# A two-helix minibinder against a GNAT acetyltransferase

The starting design is a 63-residue minibinder that lays two helices against a GNAT family N-acetyltransferase from Actinomycetes. Every structure here is computed, and every change in binding is a prediction rather than a measurement.

Target: MRAGRREAGGTSATGPTIPTVTEPAPAPTGAIHTPRLDLLPLSVTHAEEMAAVLGDPALHTFIGGAPLTSEELRDRYERLVAGSPHPTVSWHNWVLRHRTEDRLIGTVQATVTGHREAEIAWIVGTPWQGHGYAAEASRALVAWLVRHYVRTVTAHIHPSHTASQAVARAAGLSPTEEEHEGETVWRLSLNA

Starting design: MSYKEDEAFYKRAMRYLYREYKEAYEEALREGGLEAAEEVKKTYLSYAKGYYEAYMANMKAKQ

Predicted structure:
């Protein structure tokens, strides 16, 4: 039931409320449901649990730095929820809730520029790696972006990070010849 | 020619979304049997309907 099933709400079908579409309406960050996961819009209240999920220093091998404390992560989530200061850029962040275990296991994100281009990223906590969760979440994220008229999706992945490369490929991205700061640009384009 | 570009994008996007639905359906069937797979199908049909309606609204507004 939870996997995006719509409940009948009586008079919910109001056709004339469709917005004028010379420009697409901005897409809010809504929940996304997959067979095993709920992708919940990130909120500041997730920071305490996520600090534990992201606490393994090994998760930072390719992105650098050290795990954030719960307080530092709360500050970061406040900034993420406040949104991009740039009017043509939108930030979309989800936490991954494992449905049957009812716990957070990771996060996925998209940065949408000009309503048509998105850069994505994902992290799954160490205990939950190797079960296809990152691929499942990233495929759902890309489908969500396509539903909202994004035409190009990218990810930047270190050439030695074979697990992330497999996730990108599962989500429909392919490596390109572009490299930036030591990472390969992966791309899915739905343009002609 | 913007109608042709929008139609081409819609067709490519629908092919992508259908492929992802097929993968999700098969995965759900393996993990949770027919009942789980039918939930995936219901979700896809709901999204596909909304996507078509938004596309048609776009084409109508450009006339």
């Amino acid at each position: 039931m939870r996997a995006g099933r719509r409940e009948a709400g009586g008079t919910s079908a109001t056709g004339p409320t469709i917005p004028t579409v010379t420009e697409p309406a901005p897409a809010p960050t809504g929940a996304i449901h997959t067979p095993r996961l709920d992708l919940l819009p990130l909120s500041v209240t997730h920071a305490e649990e996520m600090a534990a999920v992201l606490g393994d220093p090994a998760l930072h091998t390719f992105i650098g730095g050290a795990p954030l404390t719960s307080e530092e992560l709360r500050d970061r989530y406040e900034r993420l929820v406040a949104g991009s200061p740039h009017p043509t850029v939108s930030w979309h962040n989800w936490v991954l809730r494992h449905r049957t275990e009812d716990r957070l296991i990771g996060t996925v994100q998209a940065t949408v520029t000009g309503h048509r281009e998105a850069e994505i990223a994902w992290i799954v906590g160490t205990p939950w790696q190797g079960h296809g969760y990152a691929a499942e979440a990233s495929r759902a994220l890309v489908a969500w972006l396509v539903r909202h008229y994004v035409r190009t999706v990218t990810a930047h992945i270190h050439p030695s990070h074979t697990a992330s490369q497999a996730v990108a490929r599962a989500a429909g991205l392919s490596p390109t010849e572009e490299e930036h700061e030591g990472e390969t640009v992966w791309r899915l384009s739905l343009n002609a | 020619m913007s109608y042709k570009e929008d139609e081409a994008f819609y067709k490519r996007a629908m092919r992508y979304l259908y492929r992802e639905y097929k993968e999700a359906y098969e995965e759900a069937l393996r993990e949770g049997g027919l009942e789980a797979a039918e939930e995936v199908k219901k979700t896809y049909l709901s999204y596909a309907k909304g996507y078509y309606e938004a596309y048609m609204a776009n084409m109508k507004a450009k006339q």

On the binder's first helix, Tyr16 and Leu17 cover a hydrophobic patch around the target's Ala143 and Val146, with Phe9 against the adjoining loop. Binder Asp6 and Glu20 form salt bridges with target Arg151 and Arg139, respectively. The second helix rests on target Arg147 and Tyr149.

Each round edits the best binder so far, called the parent.

## The middle of the first helix

Q: Round 1 tries Ala13→Tyr + Tyr16→Phe + Leu17→Trp + Asn58→Ile. Tyr16 and Leu17 sit on the hydrophobic patch, Tyr16 also hydrogen-bonds to the backbone of target Ala171, and Ala13 and Asn58 only graze the target. How does the combination fare?

A: It ranks lower, with no reliable binding pose. Crowding or the missing hydroxyl could be responsible, but the edits cannot be separated.

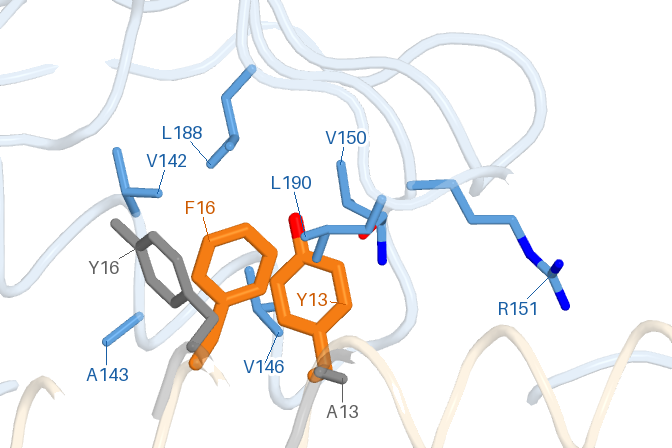
Tyr16→Phe and Ala13→Tyr overlaid on the parent's pose near target Val142, Val146 and Leu190, with old side chains gray, new ones orange and target residues blue. These views use one predicted model apiece and draw its polar contacts as dashes; the text counts only contacts that most of the models share.

Q: Leu17 lies against target Ala143, Val146 and Arg147. What does Leu17→Lys do in round 2?

A: It is predicted to impair binding, and the binder's placement becomes uncertain. A positive charge probably sits poorly between nonpolar side chains and an arginine.

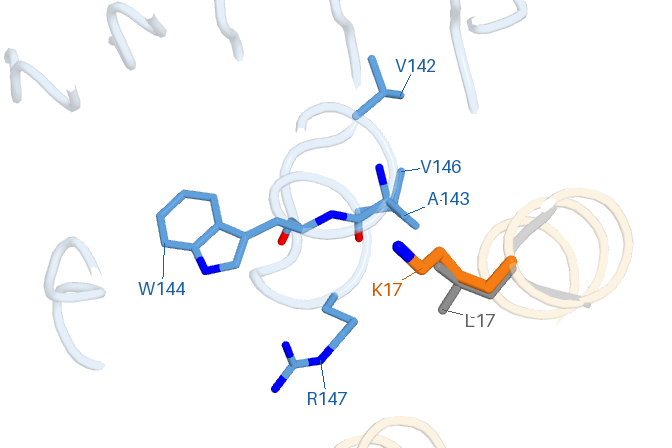
Leu17→Lys overlaid on the parent's pose, beside target Ala143, Val146 and Arg147.

Q: Round 3 makes Arg12→Met, where the arginine leans on target Leu190. How does methionine compare?

A: It underperforms in silico, without a dependable pose. Methionine can also pack against leucine, so the parent's contact does not explain the result.

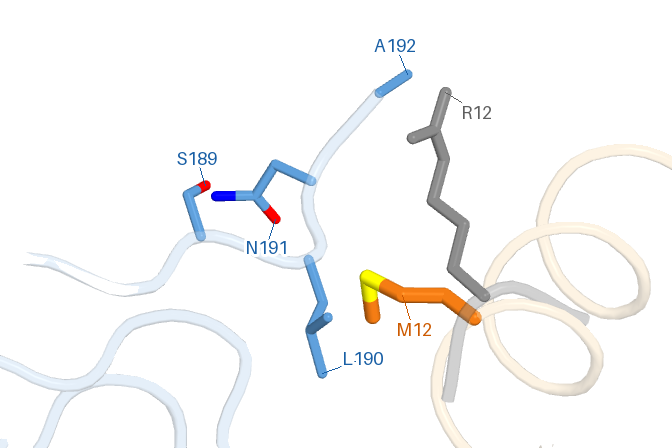
Arg12→Met overlaid on the parent's pose, near target Leu190 and Asn191.

Q: Ala13 just brushes target Val146 and Leu190. What follows from Ala13→Arg in round 4?

A: The variant ranks lower and cannot be placed with confidence. There may be too little room here for a long, charged side chain.

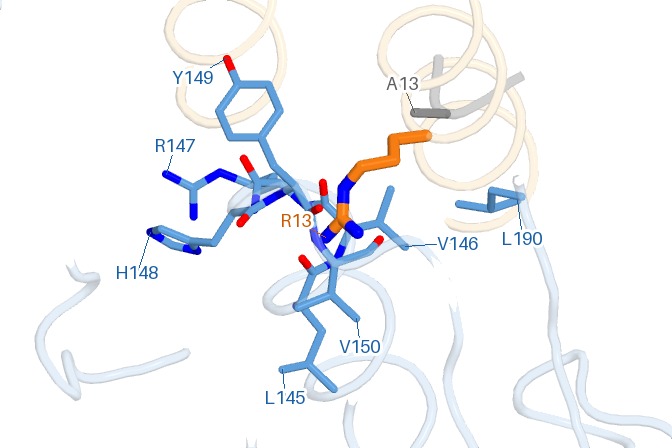
Ala13→Arg overlaid on the parent's pose, near target Val146 and Leu190.

Q: Round 5 tests Tyr16→Trp. Besides bonding to target Ala171, the tyrosine nestles among target Val142, Ala143, Val146 and Leu188. What does a larger ring do?

A: It is predicted to improve binding greatly and is carried forward. Trp16 gives up the hydrogen bond but keeps the packing and reaches target Leu190, so it probably covers the patch more fully.

The pose also shifts. Binder Thr43 meets target Pro35, and binder Arg12 bonds to the backbone of target Leu190 while nearing the like-charged Arg151. Binder Asp6 loses its salt bridge, and Leu17 leaves target Ala143 and Val146.

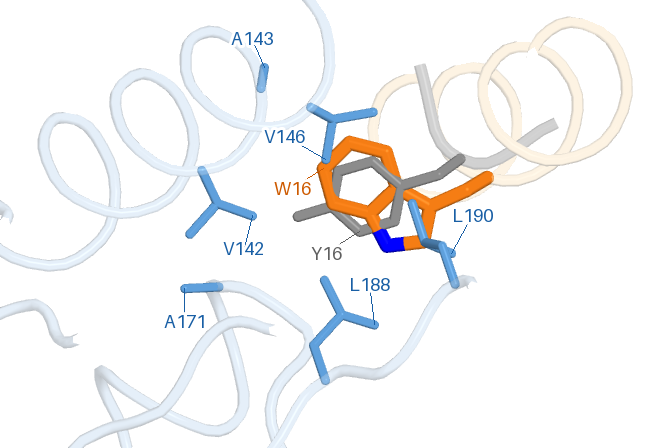
Tyr16→Trp among target Val142, Ala143, Val146, Leu188 and Leu190.

## The second helix and the rim

Q: Round 6 combines Thr43→Phe + Tyr47→His + Ala54→Phe + Tyr55→Phe. Thr43 touches target Thr34 and Pro35, while Tyr47 rests on target Ala140 and Ala143 and bonds to the His33 backbone. Ala54 and Tyr55 skim target Tyr149. Where does this variant rank?

A: Far lower, with no trustworthy pose. Histidine may be too short to replace Tyr47, or Phe43 too bulky, though neither is tested alone.

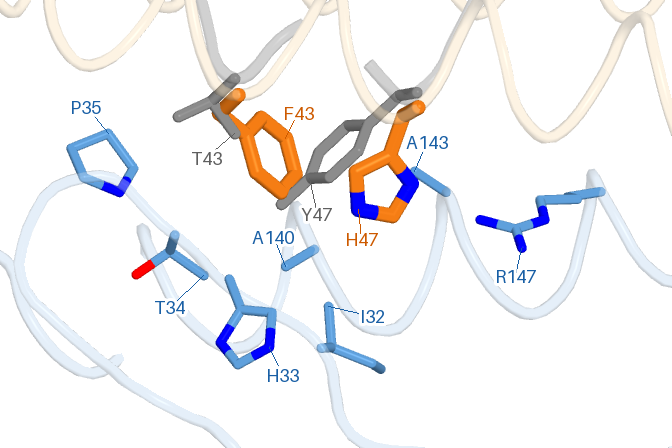
Tyr47→His and Thr43→Phe near target His33, Pro35, Ala140 and Ala143.

Q: What about Phe9→Leu + Glu20→Tyr + Ala54→Ile + Tyr55→Val in round 7? Phe9 packs against target Tyr149, Arg151 and Leu190, Glu20 pairs with target Arg139, and the other two make only glancing contact.

A: The set is predicted to impair binding sharply, leaving the pose unresolved. Losing both the Phe9 ring and the salt bridge is a plausible cause.

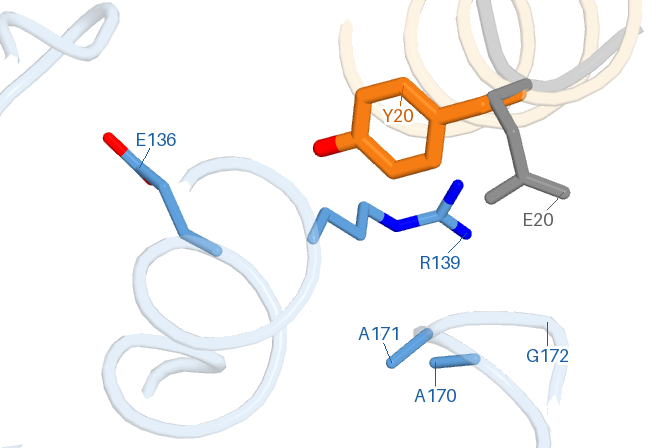
Glu20→Tyr overlaid on the parent's pose, near target Glu136 and Arg139.

Q: The binder's Glu23 hardly reaches target Arg139. How does Glu23→Trp fare in round 8?

A: It underperforms by a wide margin in silico. The tryptophan finds no lasting target contact. Removing a negative charge near Arg139 may matter, but the contacts do not account for so large a drop.

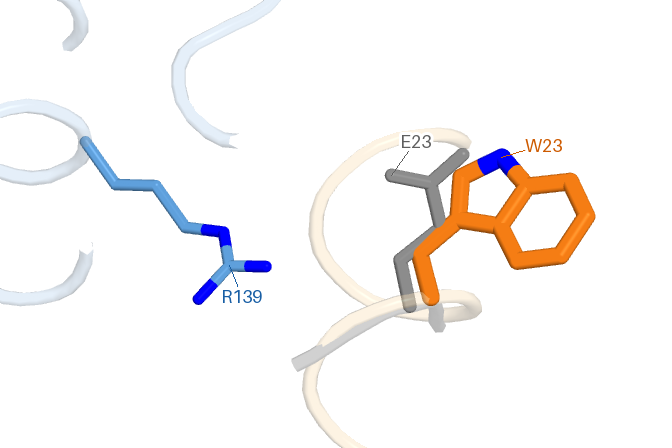
Binder Glu23→Trp beside target Arg139.

Q: Round 9 makes Val40→Ala, where the valine rests on target Pro35. What is the effect?

A: The design ranks much lower. Ala40 only grazes the proline, and although binder Glu39 now packs there, it apparently cannot replace the valine's nonpolar contact.

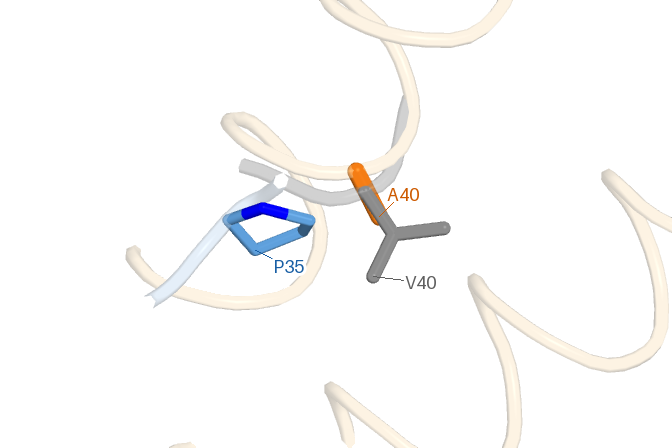
Val40→Ala beside target Pro35.

## Around the target's Tyr149 loop

Q: Phe9 lies against target Tyr149, Arg151 and Leu190. What does Phe9→Tyr do in round 10?

A: It outperforms the parent in silico and takes its place. The ring keeps its packing, and new hydrogen bonds to the backbone of target Val146 and Val150 likely explain the gain. Binder Met1 also settles on target Tyr149.

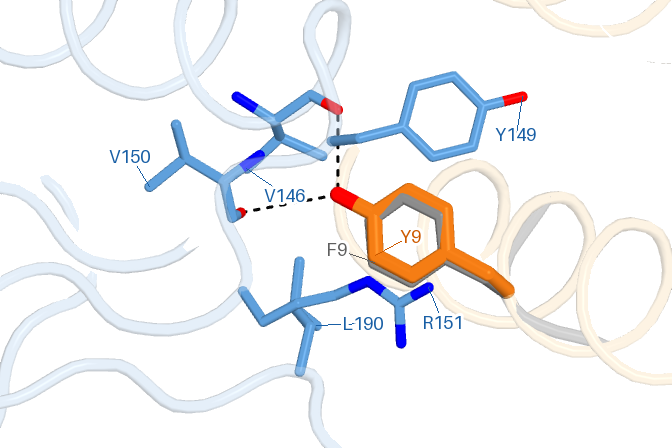
Phe9→Tyr among target Val146, Tyr149, Val150, Arg151 and Leu190.

Q: Round 11 tries Tyr51→Phe. The tyrosine covers target Ala143, Val146 and Arg147 and bonds to the Ala143 backbone. Does its hydroxyl matter?

A: Predicted binding is about unchanged, so the parent stays. Phe51 keeps the packing without that bond, while the backbone of binder Gly50 bonds to target Arg147 and Met1 leaves target Tyr149. The ring seems to do most of the work.

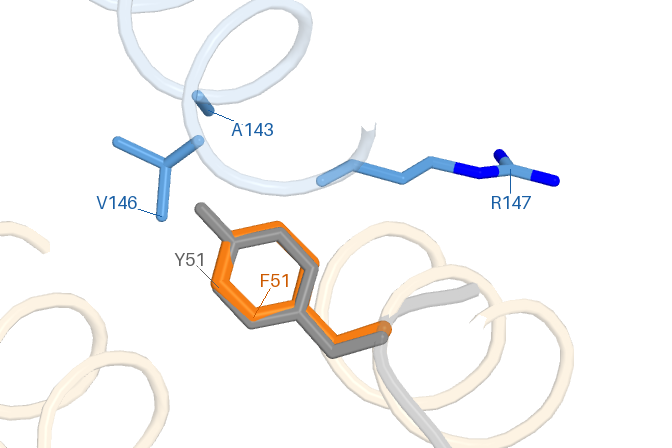
Tyr51→Phe against target Ala143, Val146 and Arg147.

Q: Round 12 joins Tyr9→Phe + Glu20→Val + Tyr51→Phe + Asn58→Arg. Both tyrosines bond to target backbone, Glu20 now only skims target Ala170 to Gly172, and Asn58 touches target Tyr149. How does the set compare?

A: It ranks higher and becomes the parent. Both phenylalanines stay packed without those bonds. Val20 lies against target Arg139, and Arg58 keeps the Tyr149 contact and forms a salt bridge with the target's Glu23, though it nears the positive Arg151.

Elsewhere, binder Tyr21 meets target Arg139, and Arg12 bonds to the backbone of target Asn191. Trp16 trades packing on target Val146 and Leu190 for a backbone bond to Ala171. The new contacts may outweigh the lost ones, but no single edit can take the credit.

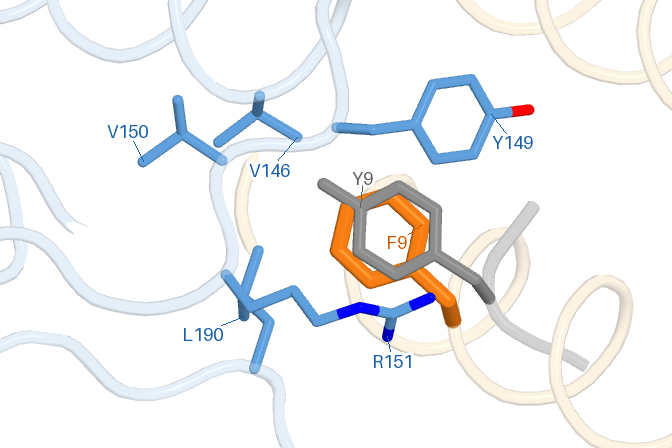
Tyr9→Phe among target Val146, Tyr149, Arg151 and Leu190.

## Both ends of the interface

Q: Round 13 makes Asp6→Glu + Ala24→Gln + Thr43→Lys + Arg58→Leu. Asp6 brushes target Tyr149, Ala24 and Thr43 sit on target Arg139 and Pro35, and Arg58 holds its salt bridge. What happens?

A: The edits are predicted to impair binding severely, and no clear pose emerges. Leucine cannot keep the salt bridge, and longer side chains at 24 and 43 may crowd the target.

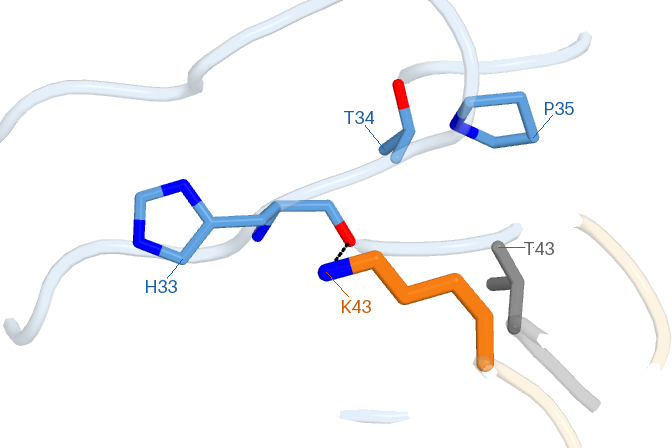
Thr43→Lys near target His33, Thr34 and Pro35.

Q: Arg19 makes only faint contact with target Gly172. How does Arg19→Pro fare in round 14?

A: It ranks about level and is not kept. Pro19 has no steady target contact, Met1 leaves target Arg151, and Arg12 loses its bond to target Asn191. Proline usually strains a helix, and the contacts do not show why it is tolerated here.

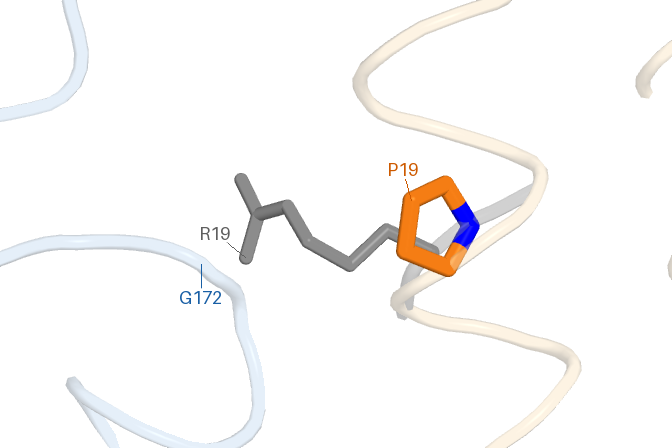
Arg19→Pro near target Gly172.

Q: Round 15 tries Met1→Trp + Asp6→Trp + Ala24→Tyr + Ala54→Trp. Met1 touches target Arg151 and Ala24 touches target Arg139. Asp6 grazes target Tyr149, which Ala54 meets through packing and a backbone hydrogen bond. What do aromatics do here?

A: They underperform heavily in silico. Trp1 rests on target Arg151, Trp6 and Trp54 on target Tyr149, and Tyr24 on target Arg139 and Glu136, hydrogen-bonding to the latter. Position 54 loses its backbone bond, which may contribute, but the contacts otherwise leave the drop unexplained.

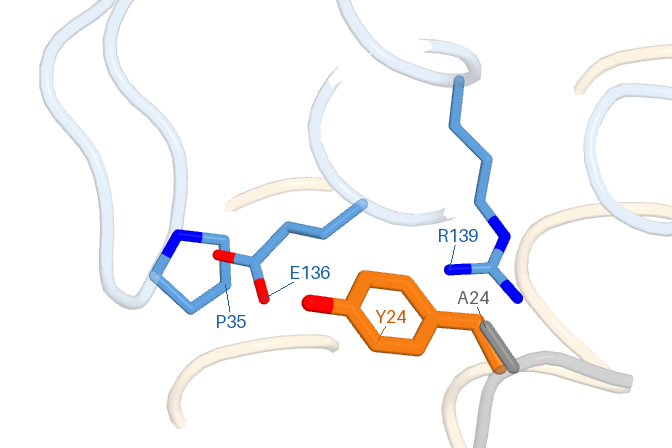
Ala24→Tyr near target Pro35, Glu136 and Arg139.

Q: Round 16 combines Phe9→Ser + Val20→Glu + Thr43→Arg + Arg58→Ser. These residues engage the target's Tyr149 loop, Arg139, Pro35 and Glu23, respectively. Where does the variant land?

A: It ranks far lower, without a convincing pose. Earlier parents accommodate Glu20 and lack Arg58, so suspicion falls more on the lost ring at 9 or the bulk at 43.

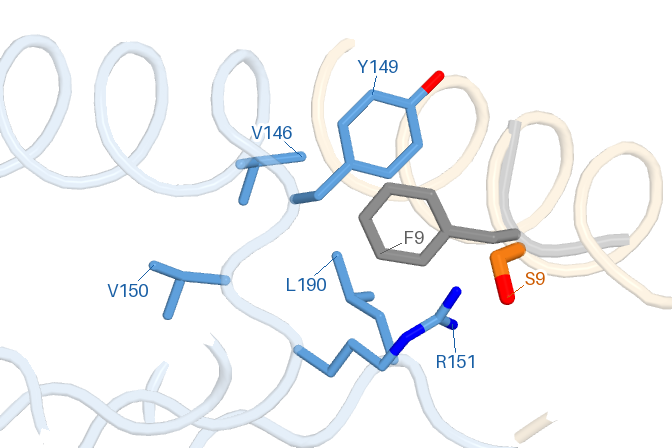
Phe9→Ser overlaid on the parent's pose, near target Val146, Tyr149, Arg151 and Leu190.

## The whole interface

The best design comes from round 12 and carries Tyr16→Trp + Glu20→Val + Tyr51→Phe + Asn58→Arg. It ranks far higher than the start, with a confidently predicted interface.

Final design: MSYKEDEAFYKRAMRWLYRVYKEAYEEALREGGLEAAEEVKKTYLSYAKGFYEAYMARMKAKQ

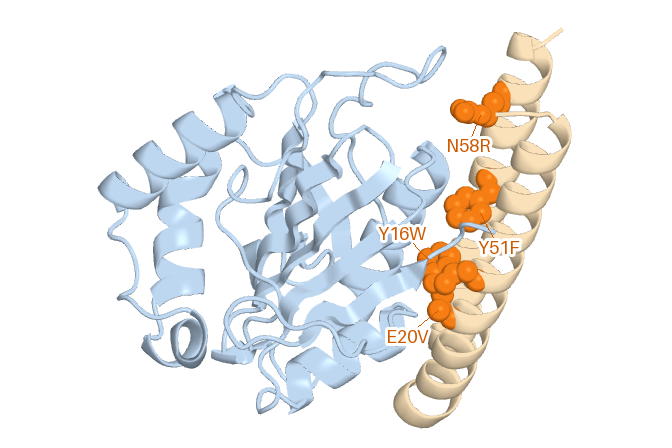
The final complex, with the target pale blue, the binder pale orange and side chains that differ from the start as orange spheres.

The predictions favor an aromatic core on the binder: tryptophan at 16 on the hydrophobic patch, and phenylalanine or tyrosine at 9 and 51. Around it, the best design keeps Arg12 and Tyr47 bonded to target backbone, and Val40 and Thr43 on the stretch facing target Pro35. Compact residues at 20 and 24 meet target Arg139, and Arg58 pairs with target Glu23, although binder positions 20, 24, 43, 47 and 58 are only ever edited in groups.

The predictions disfavor trimming Val40, putting tryptophan at binder position 23 and, in the starting pose, placing methionine at 12 or a positive charge at 13 or 17. Combinations that remove the ring at 9, enlarge 43 or load the rim with big aromatics also rank much lower, the last even while adding contacts.